Biochemist: The target is the PTS system fructose-specific EIIABC component from Bacillota: MNSVDLSEVLLDEMVILDREPFKDKDDMFNVMTRQFETAGLVSDAGAFKKALEFRETLGPTYMGNMIAIPHGKCKEVLTPGIGFCRCREPFIYESGGESGEVKYIFVLAISENQENDYHLRVLATLAGFLAHDEFLALLEKAESYDDLIKGIKEL

The starting minibinder is: QRIAEFDGEVVGGMMAIVARKEAAYADPATSPAYRRLLVSDIDLILRLVRMLLQEYLDLPAGTKPGTPPFKRFKKLLPKVKRELRAALARQ

Predicted starting complex, target first:
Amino acid sequence: MNSVDLSEVLLDEMVILDREPFKDKDDMFNVMTRQFETAGLVSDAGAFKKALEFRETLGPTYMGNMIAIPHGKCKEVLTPGIGFCRCREPFIYESGGESGEVKYIFVLAISENQENDYHLRVLATLAGFLAHDEFLALLEKAESYDDLIKGIKEL
Amino acid sequence: QRIAEFDGEVVGGMMAIVARKEAAYADPATSPAYRRLLVSDIDLILRLVRMLLQEYLDLPAGTKPGTPPFKRFKKLLPKVKRELRAALARQ
């Protein structure tokens, strides 16, 4: 049962492949929130960054296996969606008292005007995909947004 | 309701994958390199399930925690915590 279609929430303008690694999580938050703002998905990058930081106080978003899933909910999110970044090399990601190398980042922008369980449905959909070796292989080998979307639809 | 759809299919499927990977990890024929991959995979999946449980429990007061899907998810919580600790210790 699929309540959210991953291919519809993963937006082309928020997919960054083979980027040089970030200095740290704060650098990544600055870069990614600004890109959400430039794409018109959030009205205020600073406000979205604060929402990400608030979520970080509630527990880690480092998931192991070089993956991080920072997420934030605020009224300044105009269009909910997922930003994806694959770094060329990993960087150290410190989150919720844990740290580790991260190469794959999923940033979730969650709107306050959605049903209360919307963020859970999006997270569950993404988590379900991440449990499959085929999806992990796709994240590593995709060469474009189109490759990523085609692979998602085949799964 | 949307909460009812959340837990039964996704978390159940993820835990089934963990069980298969645990069986592969226990197989004496599994290579050391593949064994390390299995630990990383299990750790990821268990952390994902833990995150989903935490987000589920933080839902607003109007959310009905006593529904069958929530009860099933809550029943998984001790196993999830135990498996995550075990997977991290194997790294």

Structural biologist: Every structure and binding outcome here is a computed prediction, not a measurement.

Biochemist: Would you keep or drop a binder with tyrosine in place of Met14 and glutamine in place of Leu44?

Structural biologist: Drop it; predicted binding suffers badly. Leu44 rests against the target's Met63, Asn65, Ile67 and Leu136, and glutamine retains only Asn65 of these. Tyr14 loses target Ala131. Both new residues form hydrogen bonds, which apparently cannot repay the lost nonpolar packing.

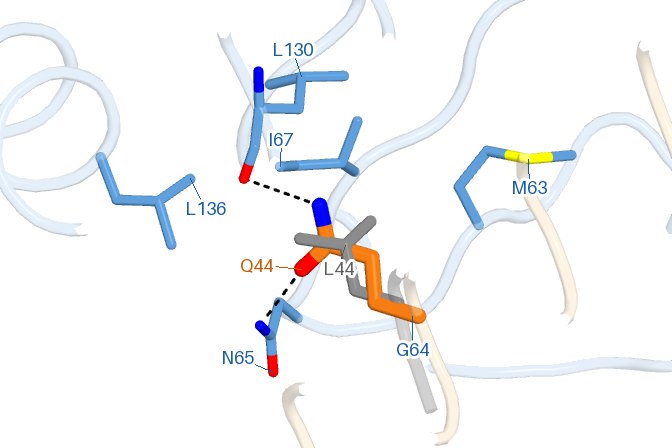
Glutamine (orange) in place of Leu44 (gray), with target residues including Met63, Asn65 and Ile67 in blue. Here and below, any dashes link polar atoms that lie close in one sampled model; the discussion ignores those that don't recur across predictions.

Biochemist: Should tryptophan in place of Glu55 and isoleucine in place of Tyr56 keep, gain or lose binding?

Structural biologist: They are likely to lose a great deal. Glu55 forms a salt bridge with target Arg55 and a hydrogen bond with His71, while Tyr56 meets target Leu120. The variant has no reliable placement, so its contacts are unknown.

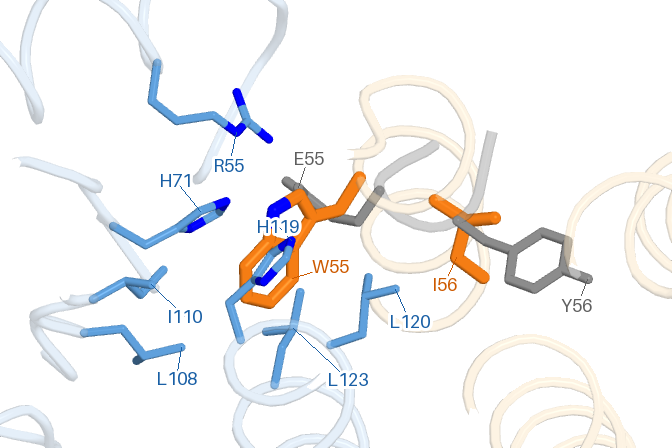
Tryptophan in place of Glu55 and isoleucine in place of Tyr56, near target Arg55, His71 and Leu120.

Biochemist: With valine in place of Gln54 and leucine in place of Glu55, would the binder hold more firmly?

Structural biologist: No, far less firmly in the prediction, with no dependable pose. Gln54 hydrogen-bonds to the backbone of target Leu58, and nonpolar side chains can reproduce neither that bond nor Glu55's polar pairings.

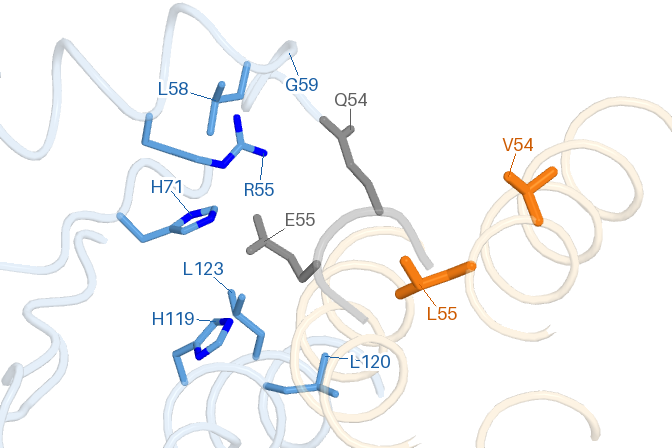
Valine in place of Gln54 and leucine in place of Glu55, overlaid on the earlier pose near target Arg55, Leu58 and His71.

Biochemist: Does the variant with histidine in place of Arg2 and tyrosine in place of Leu52 bind more tightly than the best design so far?

Structural biologist: No, it is predicted to bind less tightly. His2 gives up a salt bridge to target Glu115. Leu52, on the second helix, fits against target Leu123, Ala124 and Ala127; tyrosine meets Leu120 and Ala124 instead, perhaps being too bulky for the original spot.

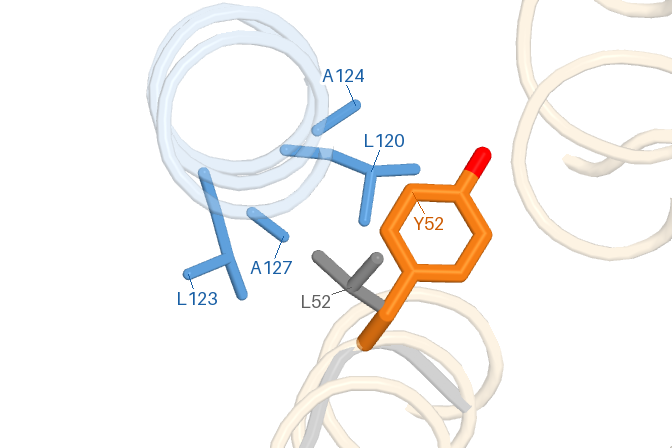
Tyrosine in place of Leu52, near target Leu120, Leu123, Ala124 and Ala127.

Biochemist: What would you anticipate from alanine in place of Leu52?

Structural biologist: A steep decline in predicted binding, and no trustworthy pose. This substitution stands alone, so position 52 is responsible. A methyl group is probably too short to cover the nonpolar patch that leucine reaches.

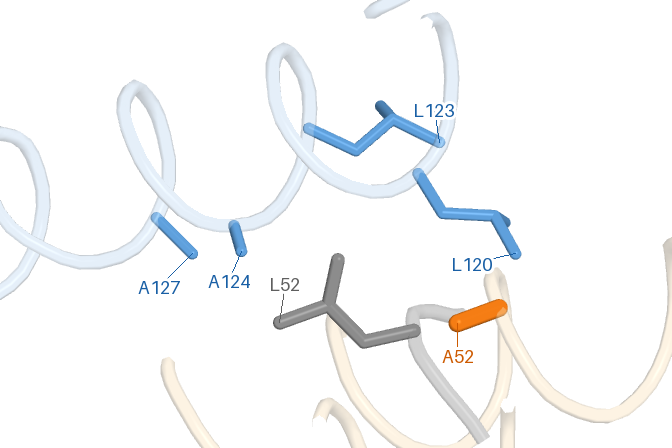
Alanine in place of Leu52, near target Leu123, Ala124 and Ala127.

Biochemist: Would you keep or drop tyrosine in place of Asp43 with tryptophan in place of Glu55?

Structural biologist: Drop them; modelled binding suffers greatly, and the placement is uncertain. Asp43 only grazes target Met63 and Gly64, so I suspect the loss of Glu55's charge, though the two effects aren't separated.

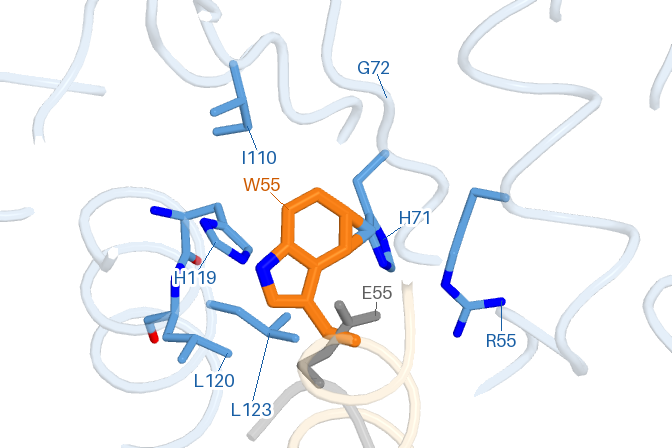
Tryptophan in place of Glu55, near target Arg55, His71 and His119.

Biochemist: Is a variant with tyrosine in place of Glu9 and tryptophan in place of Leu52 expected to keep, gain or lose binding?

Structural biologist: It is likely to lose binding. Tyr9 lets go of target Met1. Trp52 adds packing and a backbone hydrogen bond at target Leu120 but loses Ala127, and binder Ile17 leaves target Ala131. The large ring may disturb how the helices sit.

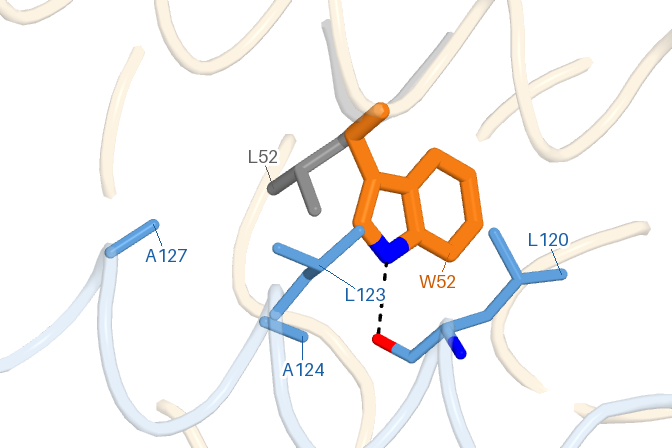
Tryptophan in place of Leu52, near target Leu120, Leu123 and Ala124.

Biochemist: Would lysine in place of Ile3 make the binder hold more firmly?

Structural biologist: Yes, much more firmly by prediction, making this the best design so far. Ile3 only brushes target Asp117, and lysine finds no steady partner. Binder Arg47 gains target Tyr62 while binder Ile17 loses target Ala131, which hardly explains so large a gain.

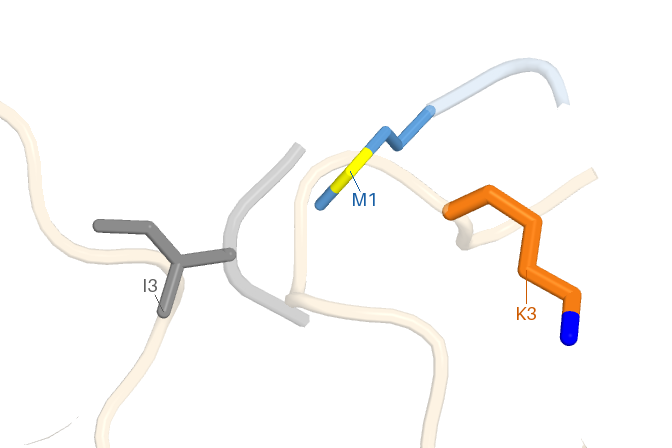
Lysine in place of Ile3, with the old binder overlaid on the new pose near target Met1.

Biochemist: From there, does isoleucine in place of Lys3, with isoleucine in place of Asp43, give tighter binding?

Structural biologist: Yes, modelled binding is tighter, and both carry forward. The restored Ile3 now lies against target Gly128 and Phe129, while Ile43 just skims target Met63. Only position 43 now differs from the start, so shedding a charge beside that methionine may help. The contacts leave it unclear why position 3 can change in both directions during improvements.

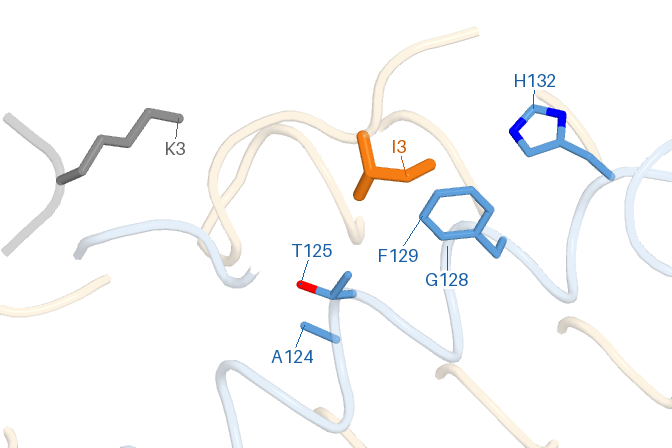
Isoleucine in place of Lys3, with the old binder overlaid on the new pose near target Gly128 and Phe129.

Biochemist: What do you expect from valine in place of Leu48 and lysine in place of Glu55?

Structural biologist: A large predicted decline, without a credible pose. Valine may fall short of Leu48's target partners, Met63, Ala127 and Leu130, and lysine would bring a positive charge toward target Arg55. Either could be responsible.

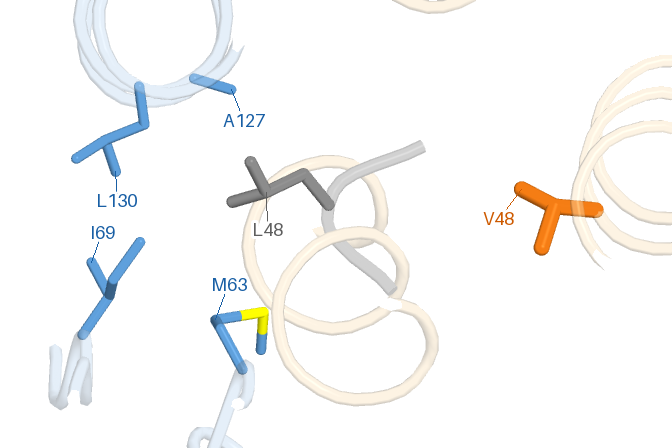
Valine in place of Leu48, overlaid on the earlier pose near target Met63, Ala127 and Leu130.

Biochemist: Would you keep or drop serine in place of Arg50?

Structural biologist: Drop it; computed binding suffers. In the best design so far, Arg50 forms a salt bridge with target Glu98, whereas serine makes no lasting contact. Binder Glu55 picks up target His119 and Leu123, seemingly too little compensation.

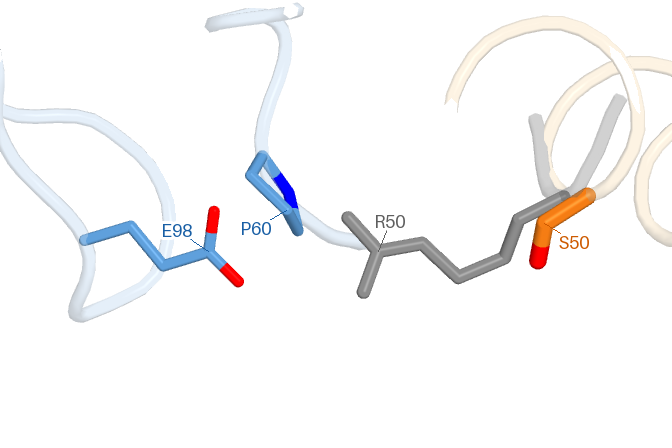
Serine in place of Arg50, near target Pro60 and Glu98.

Biochemist: Should valine in place of Leu44 and leucine in place of Glu55 keep, gain or lose binding?

Structural biologist: They are likely to lose heavily, and no pose is convincing. Valine is nonpolar but may lack Leu44's reach toward target Ile67 and Leu136, while leucine cannot pair with target Arg55 as glutamate does.

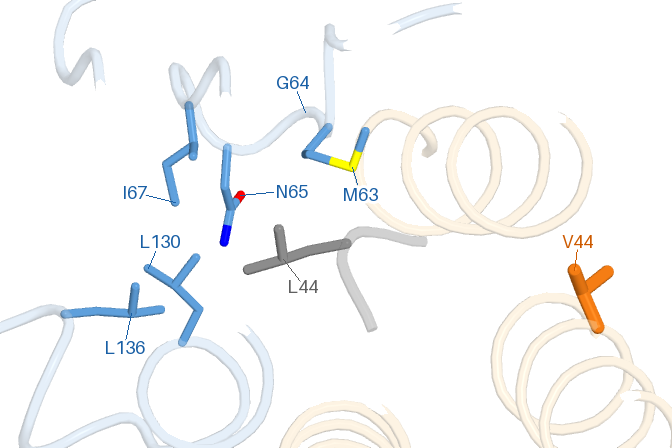
Valine in place of Leu44, overlaid on the earlier pose near target Met63, Ile67 and Leu136.

Biochemist: With histidine in place of Lys21 and glycine in place of Arg47, would the hold be firmer?

Structural biologist: No, it is predicted to be far weaker, with the placement unresolved. Lys21 and Arg47 form salt bridges with target Asp133 and Glu98, respectively, and Arg47 also leans on target Tyr62 and Met63. Both bridges presumably go, and glycine may loosen the helix.

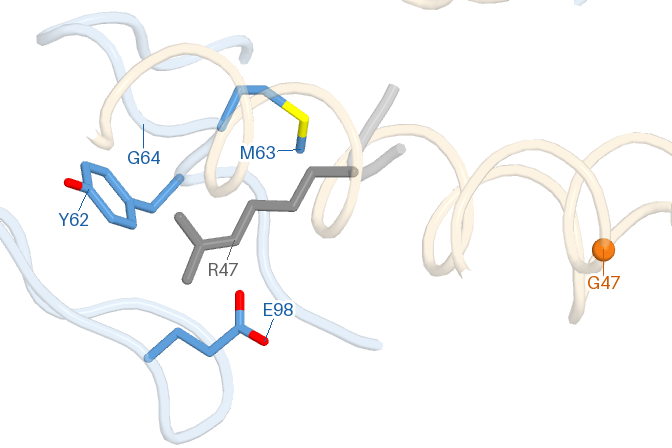
Glycine in place of Arg47, overlaid on the earlier pose near target Tyr62, Met63 and Glu98.

Biochemist: Does the variant with serine in place of Arg2 and leucine in place of Asp7 bind more tightly than the best design so far?

Structural biologist: Yes, more tightly in the prediction, and both carry forward. Neither old residue engages the target much. Ser2 now brushes target Arg121, and Leu7 grazes target Leu120 and Ala124. Nearby, binder Gln1's backbone hydrogen-bonds to Arg121 and Ile3 settles against target Asp117 and Leu120, although some contacts elsewhere disappear. Removing these charges may help the first helix approach.

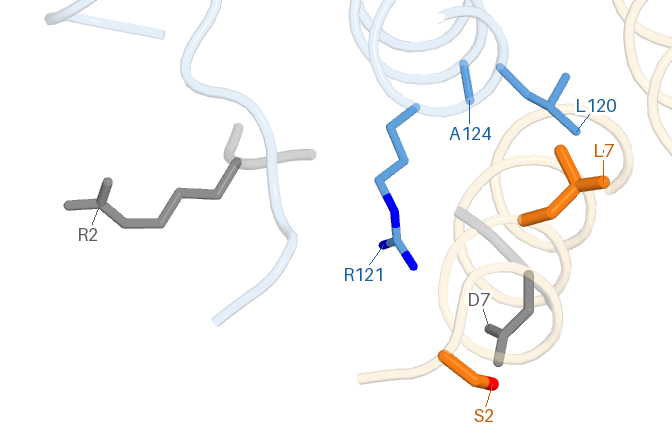
Serine in place of Arg2 and leucine in place of Asp7, with the old binder overlaid on the new pose near target Leu120, Arg121 and Ala124.

Biochemist: What would you anticipate from alanine in place of Arg20 and leucine in place of Lys71?

Structural biologist: Essentially no change in predicted binding, so neither is adopted. These positions, on the first and third helices, have no steady target contact before or after.

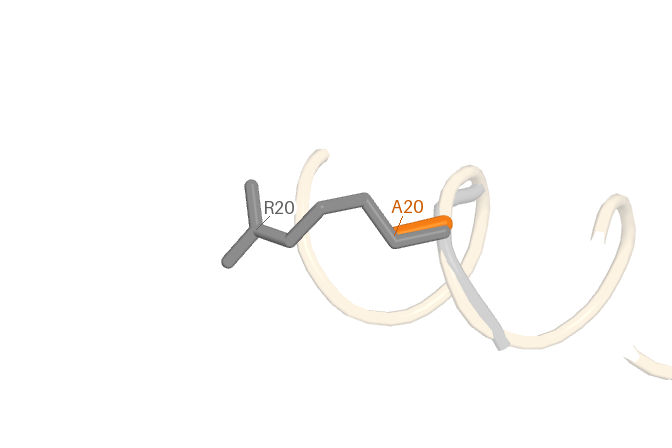
Alanine in place of Arg20, with no target residue close enough to draw.

Biochemist: Which design is best overall?

Structural biologist: The one with serine in place of Arg2, leucine in place of Asp7 and isoleucine in place of Asp43, predicted to bind far better than the start: QSIAEFLGEVVGGMMAIVARKEAAYADPATSPAYRRLLVSDIILILRLVRMLLQEYLDLPAGTKPGTPPFKRFKKLLPKVKRELRAALARQ

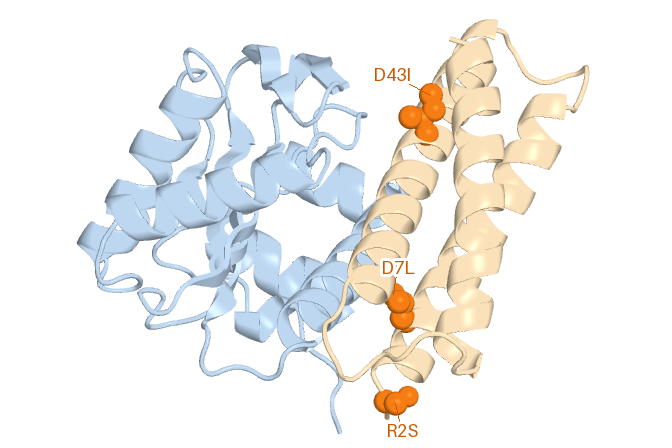
The final complex, with the target pale blue, the binder pale orange and side chains differing from the start as orange spheres.

Biochemist: What does this target want from a binder?

Structural biologist: The predictions favor a nonpolar stripe on the binder's second helix, where Leu44, Leu48, Met51 and Leu52 cover the target surface around Met63, Leu123 and Ala127. The evidence is clearest for Leu52: alanine alone is very costly, and variants with aromatic rings there also decline. The binder's first helix adds packing through Ile3, Phe6, Val10, Met14 and Ile17.

Around that core, they favor complementary charges: binder Glu55 with target Arg55, binder Arg47 and Arg50 with target Glu98, and binder Lys21 with target Asp133. Every variant replacing Glu55 fares far worse, though always alongside another substitution.

At peripheral binder positions 2, 7 and 43, they lean toward uncharged residues, with serine at 2 and leucine at 7 supported only as a pair. They argue against shortening the core leucines, making them polar or bulky, and removing those paired charges.